# A nanobody against a beta-lactamase hydrolase-like protein from Rhodobacterales

Target sequence: MEITQISDDFSTCGQLETDDLAEAKTLGFRSLICVRPDGEQKGQPTFGKIQECAKAQGLQARYVPVKPSGATEANHIAFSKALAELSEPVLGYCRSGQRAATLWRARRDTAA

Starting nanobody: EVQLLESGGGEVQPGGSLRLSCAASGFLSSILVLSWYRQAPGKQREWVSYITLTGFTKYAESVKGRFTISRDNAKNTLYLQMSSLRAEDTAVYYCAKALTFSLSRREPIEPDVWGQGTLVTVKP

Folding the sequences together gives this model.
Amino acid sequence: MEITQISDDFSTCGQLETDDLAEAKTLGFRSLICVRPDGEQKGQPTFGKIQECAKAQGLQARYVPVKPSGATEANHIAFSKALAELSEPVLGYCRSGQRAATLWRARRDTAA
Amino acid sequence: EVQLLESGGGEVQPGGSLRLSCAASGFLSSILVLSWYRQAPGKQREWVSYITLTGFTKYAESVKGRFTISRDNAKNTLYLQMSSLRAEDTAVYYCAKALTFSLSRREPIEPDVWGQGTLVTVKP
Repeated sequence: MEITQISDDFSTCGQLETDDLAEAKTLGFRSLICVRPDGEQKGQPTFGKIQECAKAQGLQARYVPVKPSGATEANHIAFSKALAELSEPVLGYCRSGQRAATLWRARRDTAA
Repeated sequence: EVQLLESGGGEVQPGGSLRLSCAASGFLSSILVLSWYRQAPGKQREWVSYITLTGFTKYAESVKGRFTISRDNAKNTLYLQMSSLRAEDTAVYYCAKALTFSLSRREPIEPDVWGQGTLVTVKP
């Protein structure tokens, strides 16, 4: 799994496993944002499980599920609100990281 | 946005020491992983060391115990302290900012920003 830095404050990756969270903290992340709906793939960790492990590592976590078919306006609003609540740097994830990257880029463009 | 410039290279005898510096023109404290790489004549560029935002460090096996990476965010500077230098350490040394980091390999994958390099020569 690879983490890609998108901006000074935001990075993306594919699906996190519970064992990845200690390393994410070591890299300097303070928060996670999951945009992958639970149940998208067999064997996928639930957001609840990731959140539980994140809390144990001192990481904040938020859940803004976005279907692979594309983000709705409600998704964009929820994503922006979640980011405003989270301590930076933030690690966003979905299956590949692409949805999280797209949401970030649309948020910045909209905010401008 | 970040520009990197190495300094501190030079000639040294085997067993000697050098300290490399990498000055950043941008805001260094927002960069999650900073790295040193080196390229010996006729060889591919190879990873040497990285340091994370929280100060965690990792080293290539060939330099472990001899090299120390550090960062000073207040001075916007990355350092590589090299000791017990050997002929095989002769290379152009580059500092770099990694765009991508492998969690499974625990290493940067593809640096986005490179410095110009500084030459280290260890005499035979």

The site comprises the target's N-terminal strand (E2 to Q5), a helix bearing D20, E23, T26 and L27, and nearby loops. The nanobody's CDR3 pairs with the strand through backbone hydrogen bonds, CDR2 meets the helix end, and CDR1 lies near target Q5. Numbering is sequential along each chain, not by an antibody scheme.

All structures and outcomes here are computed rather than measured. Each mutant is made from the best design so far, the incumbent, and compared with it.

## S30H

Binder S30 rests against target D8, and its backbone bonds to target Q5. Scoring S30H suggests better binding, and the mutation is kept. Histidine retains the backbone bond, hydrogen-bonds to target D9 and reaches target E88 and P89. Its longer polar side chain apparently bridges loops that serine cannot.

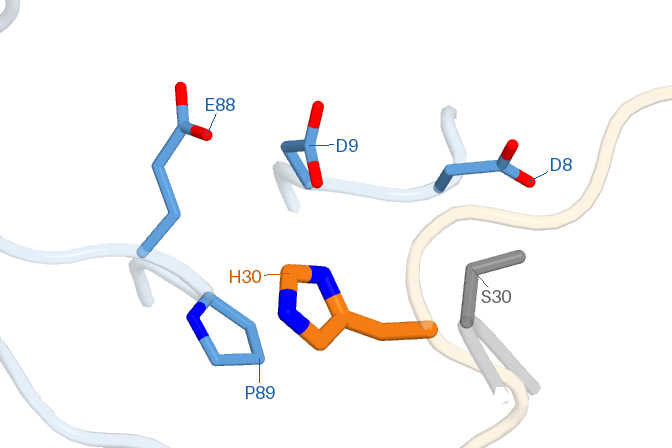
S30H, with the old side chain gray, the new one orange, and target D8, D9, E88 and P89 blue. Only one of the repeated predictions is pictured each time, with dashes for its possible hydrogen bonds; the text counts only contacts that most of the models share.

## T54N

Binder T54 touches target T26 and hydrogen-bonds to its backbone. The predicted grip of the T54N mutant loosens, so threonine stays. Asparagine bonds instead to the backbone of target K25, suggesting that a short hydroxyl suits this helix end better than an amide.

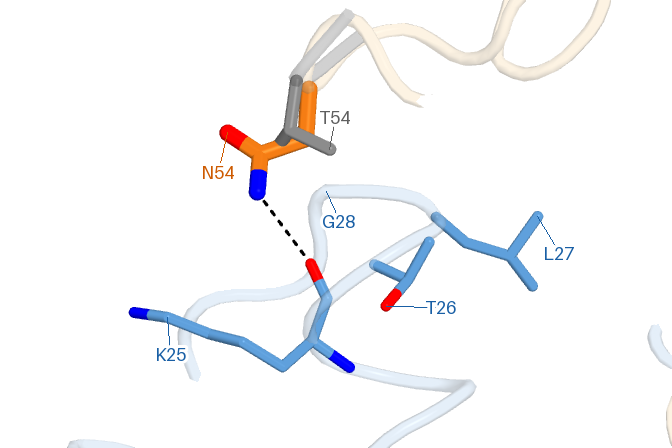
T54N beside target K25, T26 and G28.

## H30I and L103R

Binder H30 contacts target Q5, D9, E88 and P89, while L103 lies against target M1, I3 and D20. The pair is predicted to reduce affinity and is discarded. Isoleucine trades the loop bridge for target D8, and arginine turns to target E23 and T26. Binder F101 switches backbone partner from target I3 to M1, so the strand pairing seems to slip.

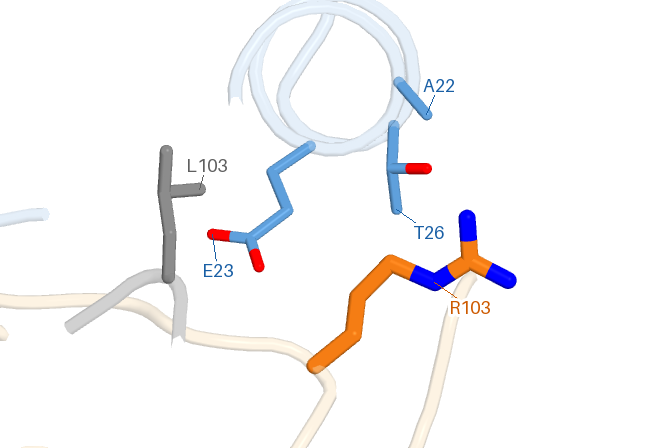
L103R near target E23 and T26, with the old binder laid onto the new pose.

## T100Y and L103T

Binder T100 touches target E2, and L103 covers target M1, I3 and D20. Scoring these mutations suggests much poorer binding, and neither is kept. Tyrosine hydrogen-bonds to target E2, and threonine to target M1 and E23. These bonds probably cannot replace leucine's nonpolar packing.

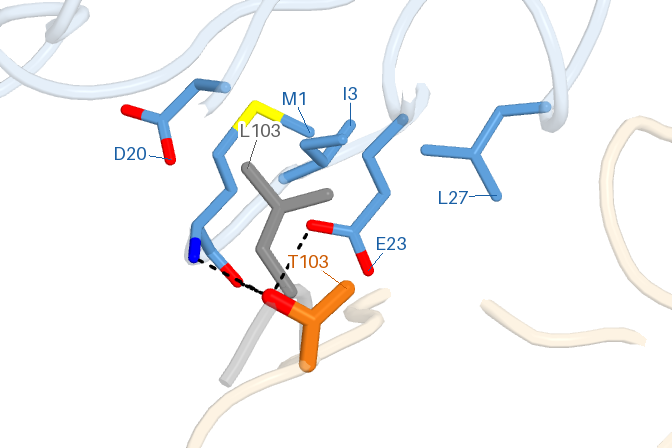
L103T among target M1, I3, D20 and E23.

## T100Y

Binder T100, beside target E2, now changes alone. The modelled grip loosens, and threonine remains. The ring adds contact with target T4, but binder L99 loses its backbone bond to target Q5, perhaps because the bulk disturbs strand pairing. The milder loss implies that L103T carries its own cost in the preceding mutant.

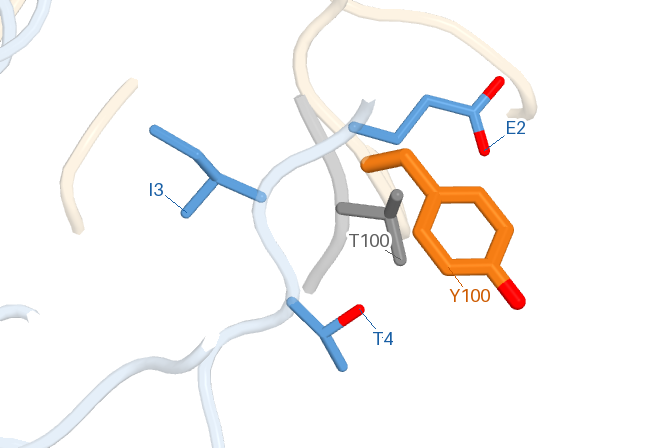
T100Y beside target E2, I3 and T4.

## L32Y and L103F

Binder L32 sits against target Q5 and F29, and L103 against target M1, I3 and D20. The pair is predicted to reduce affinity sharply and is dropped. The mutant cannot be placed reliably, so crowding by the rings is only a conjecture.

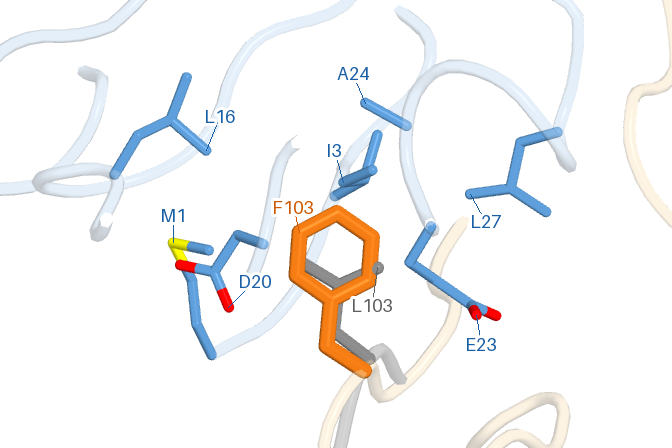
L103F among target M1, I3, D20 and E23.

## A98Q, F101L and S102F

Binder F101 pairs with the backbone of target I3 and leans on target L27. Binder A98 grazes target Q5, and S102 target M1 and E2. Scoring this mutant suggests far poorer binding, and the incumbent stands. No trustworthy complex emerges to show which mutation is responsible.

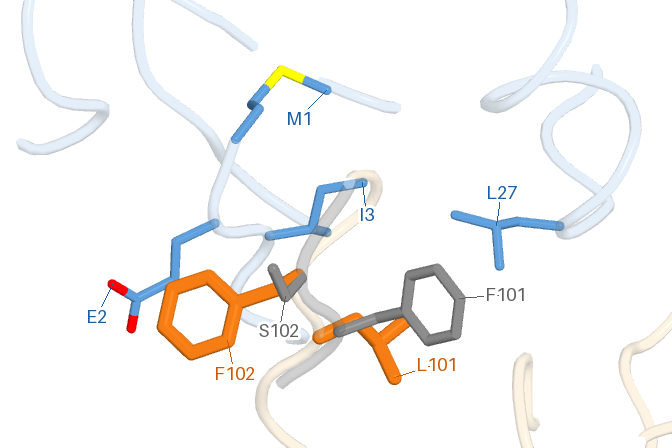
F101L and S102F near target M1, E2, I3 and L27.

## T54W and L99N

Binder T54 bonds to the backbone of target T26, and L99 pairs with that of target Q5. The computed grip loosens greatly, so both mutations are discarded. The binding geometry is uncertain. Tryptophan lacks the hydroxyl used at the helix end, but L99N could matter as much.

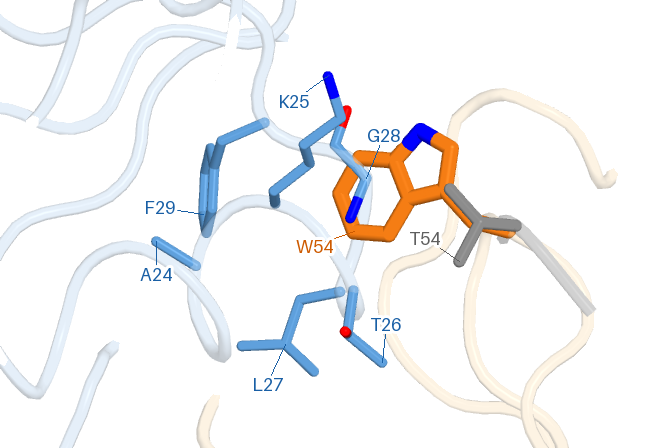
T54W near target K25, T26 and G28, with the mutant laid onto the earlier design's pose.

## L53F, T100L and R106K

Binder L53 touches target G28, T100 touches target E2, and R106 forms a salt bridge with target E23. The combination is predicted to reduce affinity and is set aside. Lysine makes no lasting contact despite its charge, phenylalanine only brushes target L27, and binder L103 leaves target M1. Any of these changes could contribute.

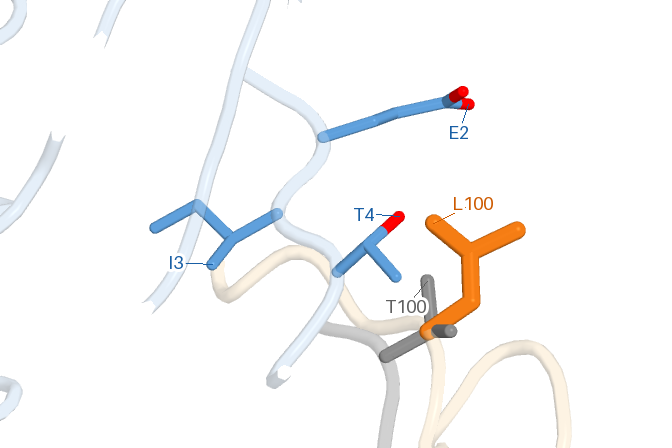
T100L beside target E2, I3 and T4.

## S29D and L103Y

The backbone of binder S29 bonds to target D8, while L103 meets target M1, I3 and D20. Scoring the pair suggests much poorer binding, and neither is retained. Without a dependable structure, repulsion from target D8 and crowding by tyrosine remain guesses.

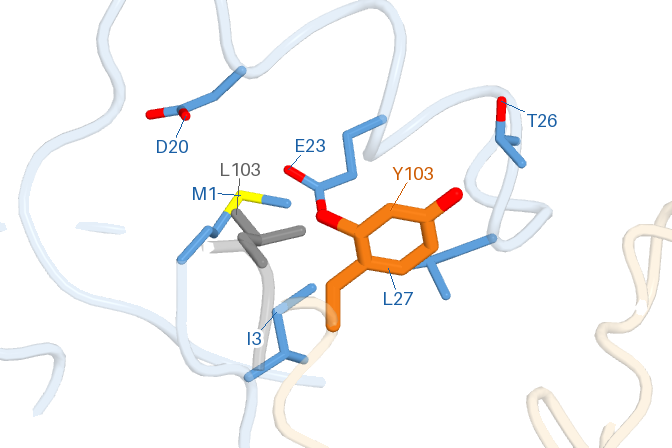
L103Y among target M1, I3, D20 and E23.

## F27Y and F101L

Binder F27 skims target D8, and F101 contacts target I3 and L27. The predicted grip loosens markedly, leaving the incumbent in place. The new contacts are unresolved. Both mutants containing F101L fare badly, hinting that the ring matters, though neither isolates it.

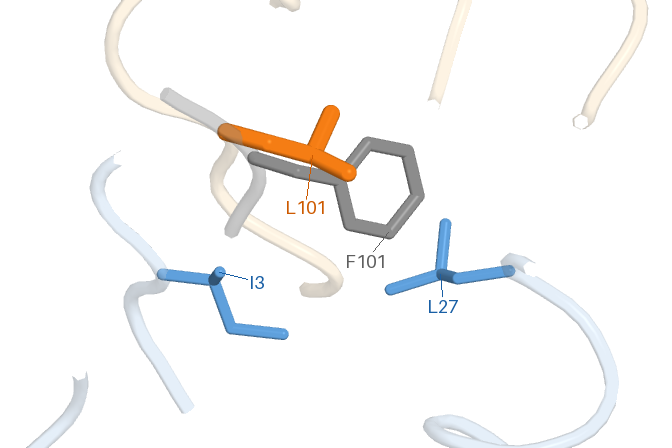
F101L beside target I3 and L27.

## F27S, T52N and F56W

Binder F27 lies near target D8. Binder T52 bonds to the backbone of target T26 and touches target L27, while F56 covers target T26. These mutations are predicted to reduce affinity greatly and are dropped. Asparagine and tryptophan keep similar contacts, and CDR1 rearranges, with binder H30 leaving target P89. The contacts do not explain so large a loss.

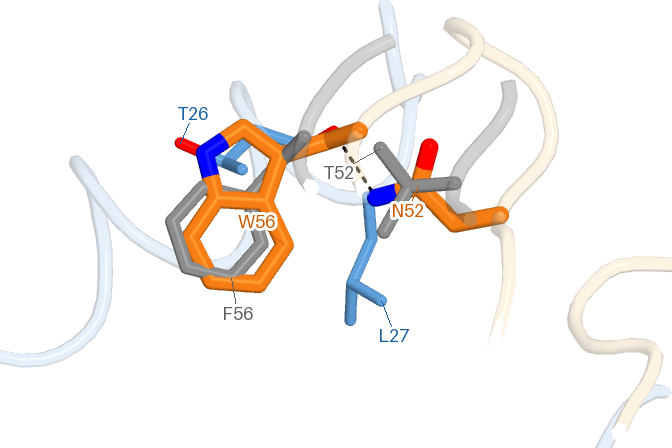
T52N and F56W beside target T26 and L27.

## S104E and P111I

Binder S104 only brushes target M1, and P111 has no persistent contact. Scoring the pair suggests better binding, and both join the incumbent. Neither new side chain gains a partner, yet binder L53 now pairs with the backbone of target L27 and touches target P89, while the backbone of binder L32 bonds to target Q5. The benefit may be indirect, through a change in CDR3 shape.

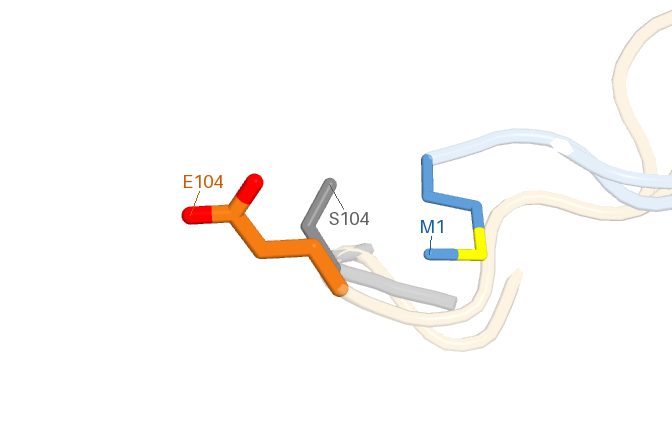
S104E near target M1.

## I31H, L32Y and L99V

All three binder residues meet target Q5, I31 only lightly. L32 also touches target F29, and L99 target T4. The modelled grip loosens, and the mutant is discarded. Histidine hydrogen-bonds to target Q5 and tyrosine to the backbone of target I3, but valine leaves target T4 and binder H30 loses its bond to target Q5. The losses appear to outweigh the gains.

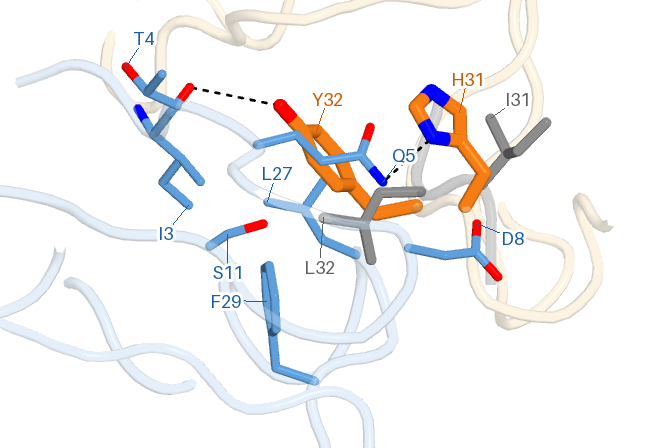
L32Y and I31H near target I3, Q5, D8 and F29.

## L32Y, T52F and S102V

Binder L32 contacts target Q5 and F29, T52 bonds to target T26, and S102 grazes target M1 and E2. The combination is predicted to reduce affinity sharply and is not kept. Phenylalanine cannot make threonine's hydrogen bond, and binder L53 loses its contacts. The added rings plausibly displace CDR2.

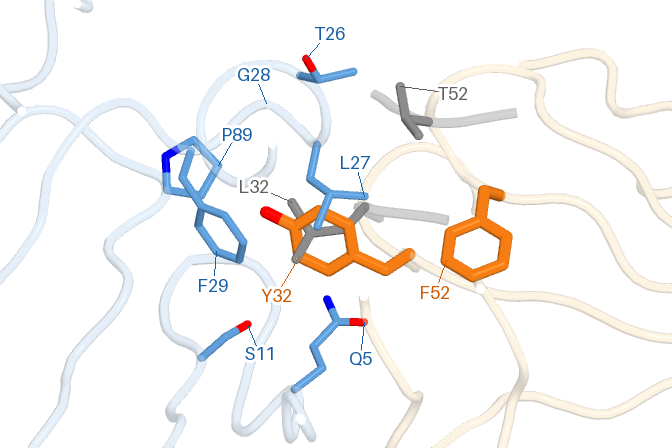
L32Y and T52F near target Q5, T26, L27 and F29.

## L53I

Binder L53 pairs with the backbone of target L27 and rests on target G28 and P89. Scoring L53I suggests far poorer binding, so leucine stays. Isoleucine keeps only the contact with target G28. Branching nearer the backbone probably hinders the hydrogen bond and shortens the reach toward target P89.

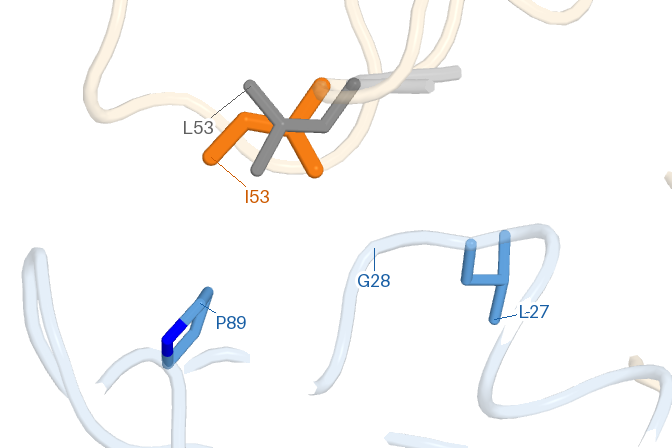
L53I beside target L27, G28 and P89.

## L34V, T54S and T57P

Binder T54 touches target T26 and bonds to its backbone, whereas L34 and T57 make no stable contact. The computed grip tightens, and all three mutations are carried forward. Serine preserves the hydrogen bond, and binder L32 shifts its packing from target Q5 to L27. Threonine's methyl seems dispensable, but no single mutation can be credited.

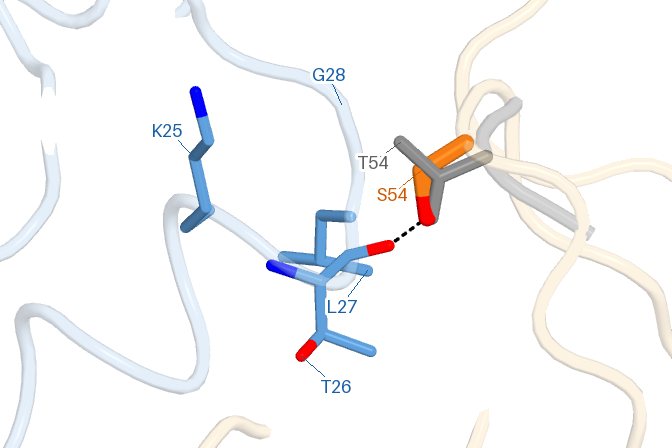
T54S beside target K25, T26 and G28.

## F101M and L103W

Binder F101 leans on target L27, and L103 on target M1, I3, D20 and E23. The pair is predicted to reduce affinity greatly and is discarded. Both backbone bonds survive, but methionine loses target L27 and tryptophan loses target I3. Strand pairing apparently needs well-fitted side chains too.

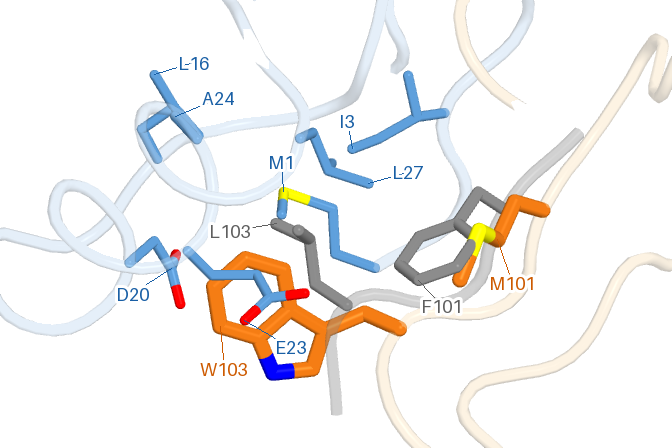
L103W and F101M among target M1, I3, E23 and L27.

## What the target asks of a binder

The best design carries S30H, L34V, T54S, T57P, S104E and P111I. It is predicted to bind far better than the start, with a confidently modelled interface.

Final sequence: EVQLLESGGGEVQPGGSLRLSCAASGFLSHILVVSWYRQAPGKQREWVSYITLSGFPKYAESVKGRFTISRDNAKNTLYLQMSSLRAEDTAVYYCAKALTFSLERREPIEIDVWGQGTLVTVKP

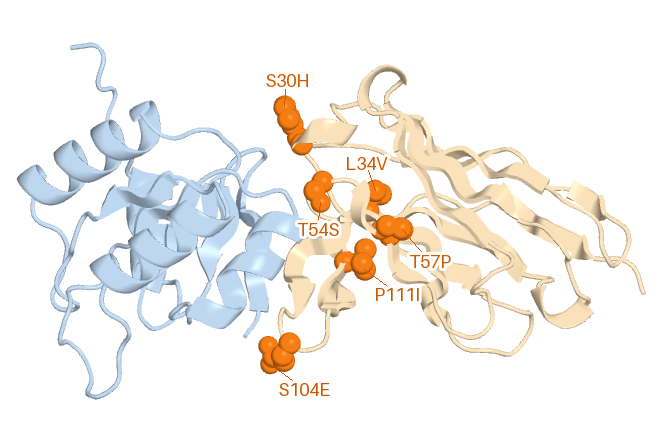
The final complex, with the target pale blue, the binder pale orange, and side chains that differ from the start as orange spheres.

The predictions favor a CDR3 whose backbone at 99, 101 and 103 pairs with target Q5, I3 and M1. They prefer phenylalanine at 101 against target L27, leucine at 103 between strand and helix, and arginine at 106 opposite target E23, although these preferences rest on combined mutations. At 100, threonine does better than tyrosine.

In CDR2, they favor small hydroxyl side chains at 52 and 54 for the backbone of target T26, and leucine over isoleucine at 53. In CDR1, they favor histidine at 30, which ends up bonded to target D8, and leucine at 32 against target L27 and F29.

They disfavor added aromatic bulk, since every mutant placing phenylalanine, tyrosine or tryptophan at binder position 32, 52, 53, 54, 100 or 103 fares worse. New side-chain hydrogen bonds also seem a poor exchange for existing backbone bonds or nonpolar packing.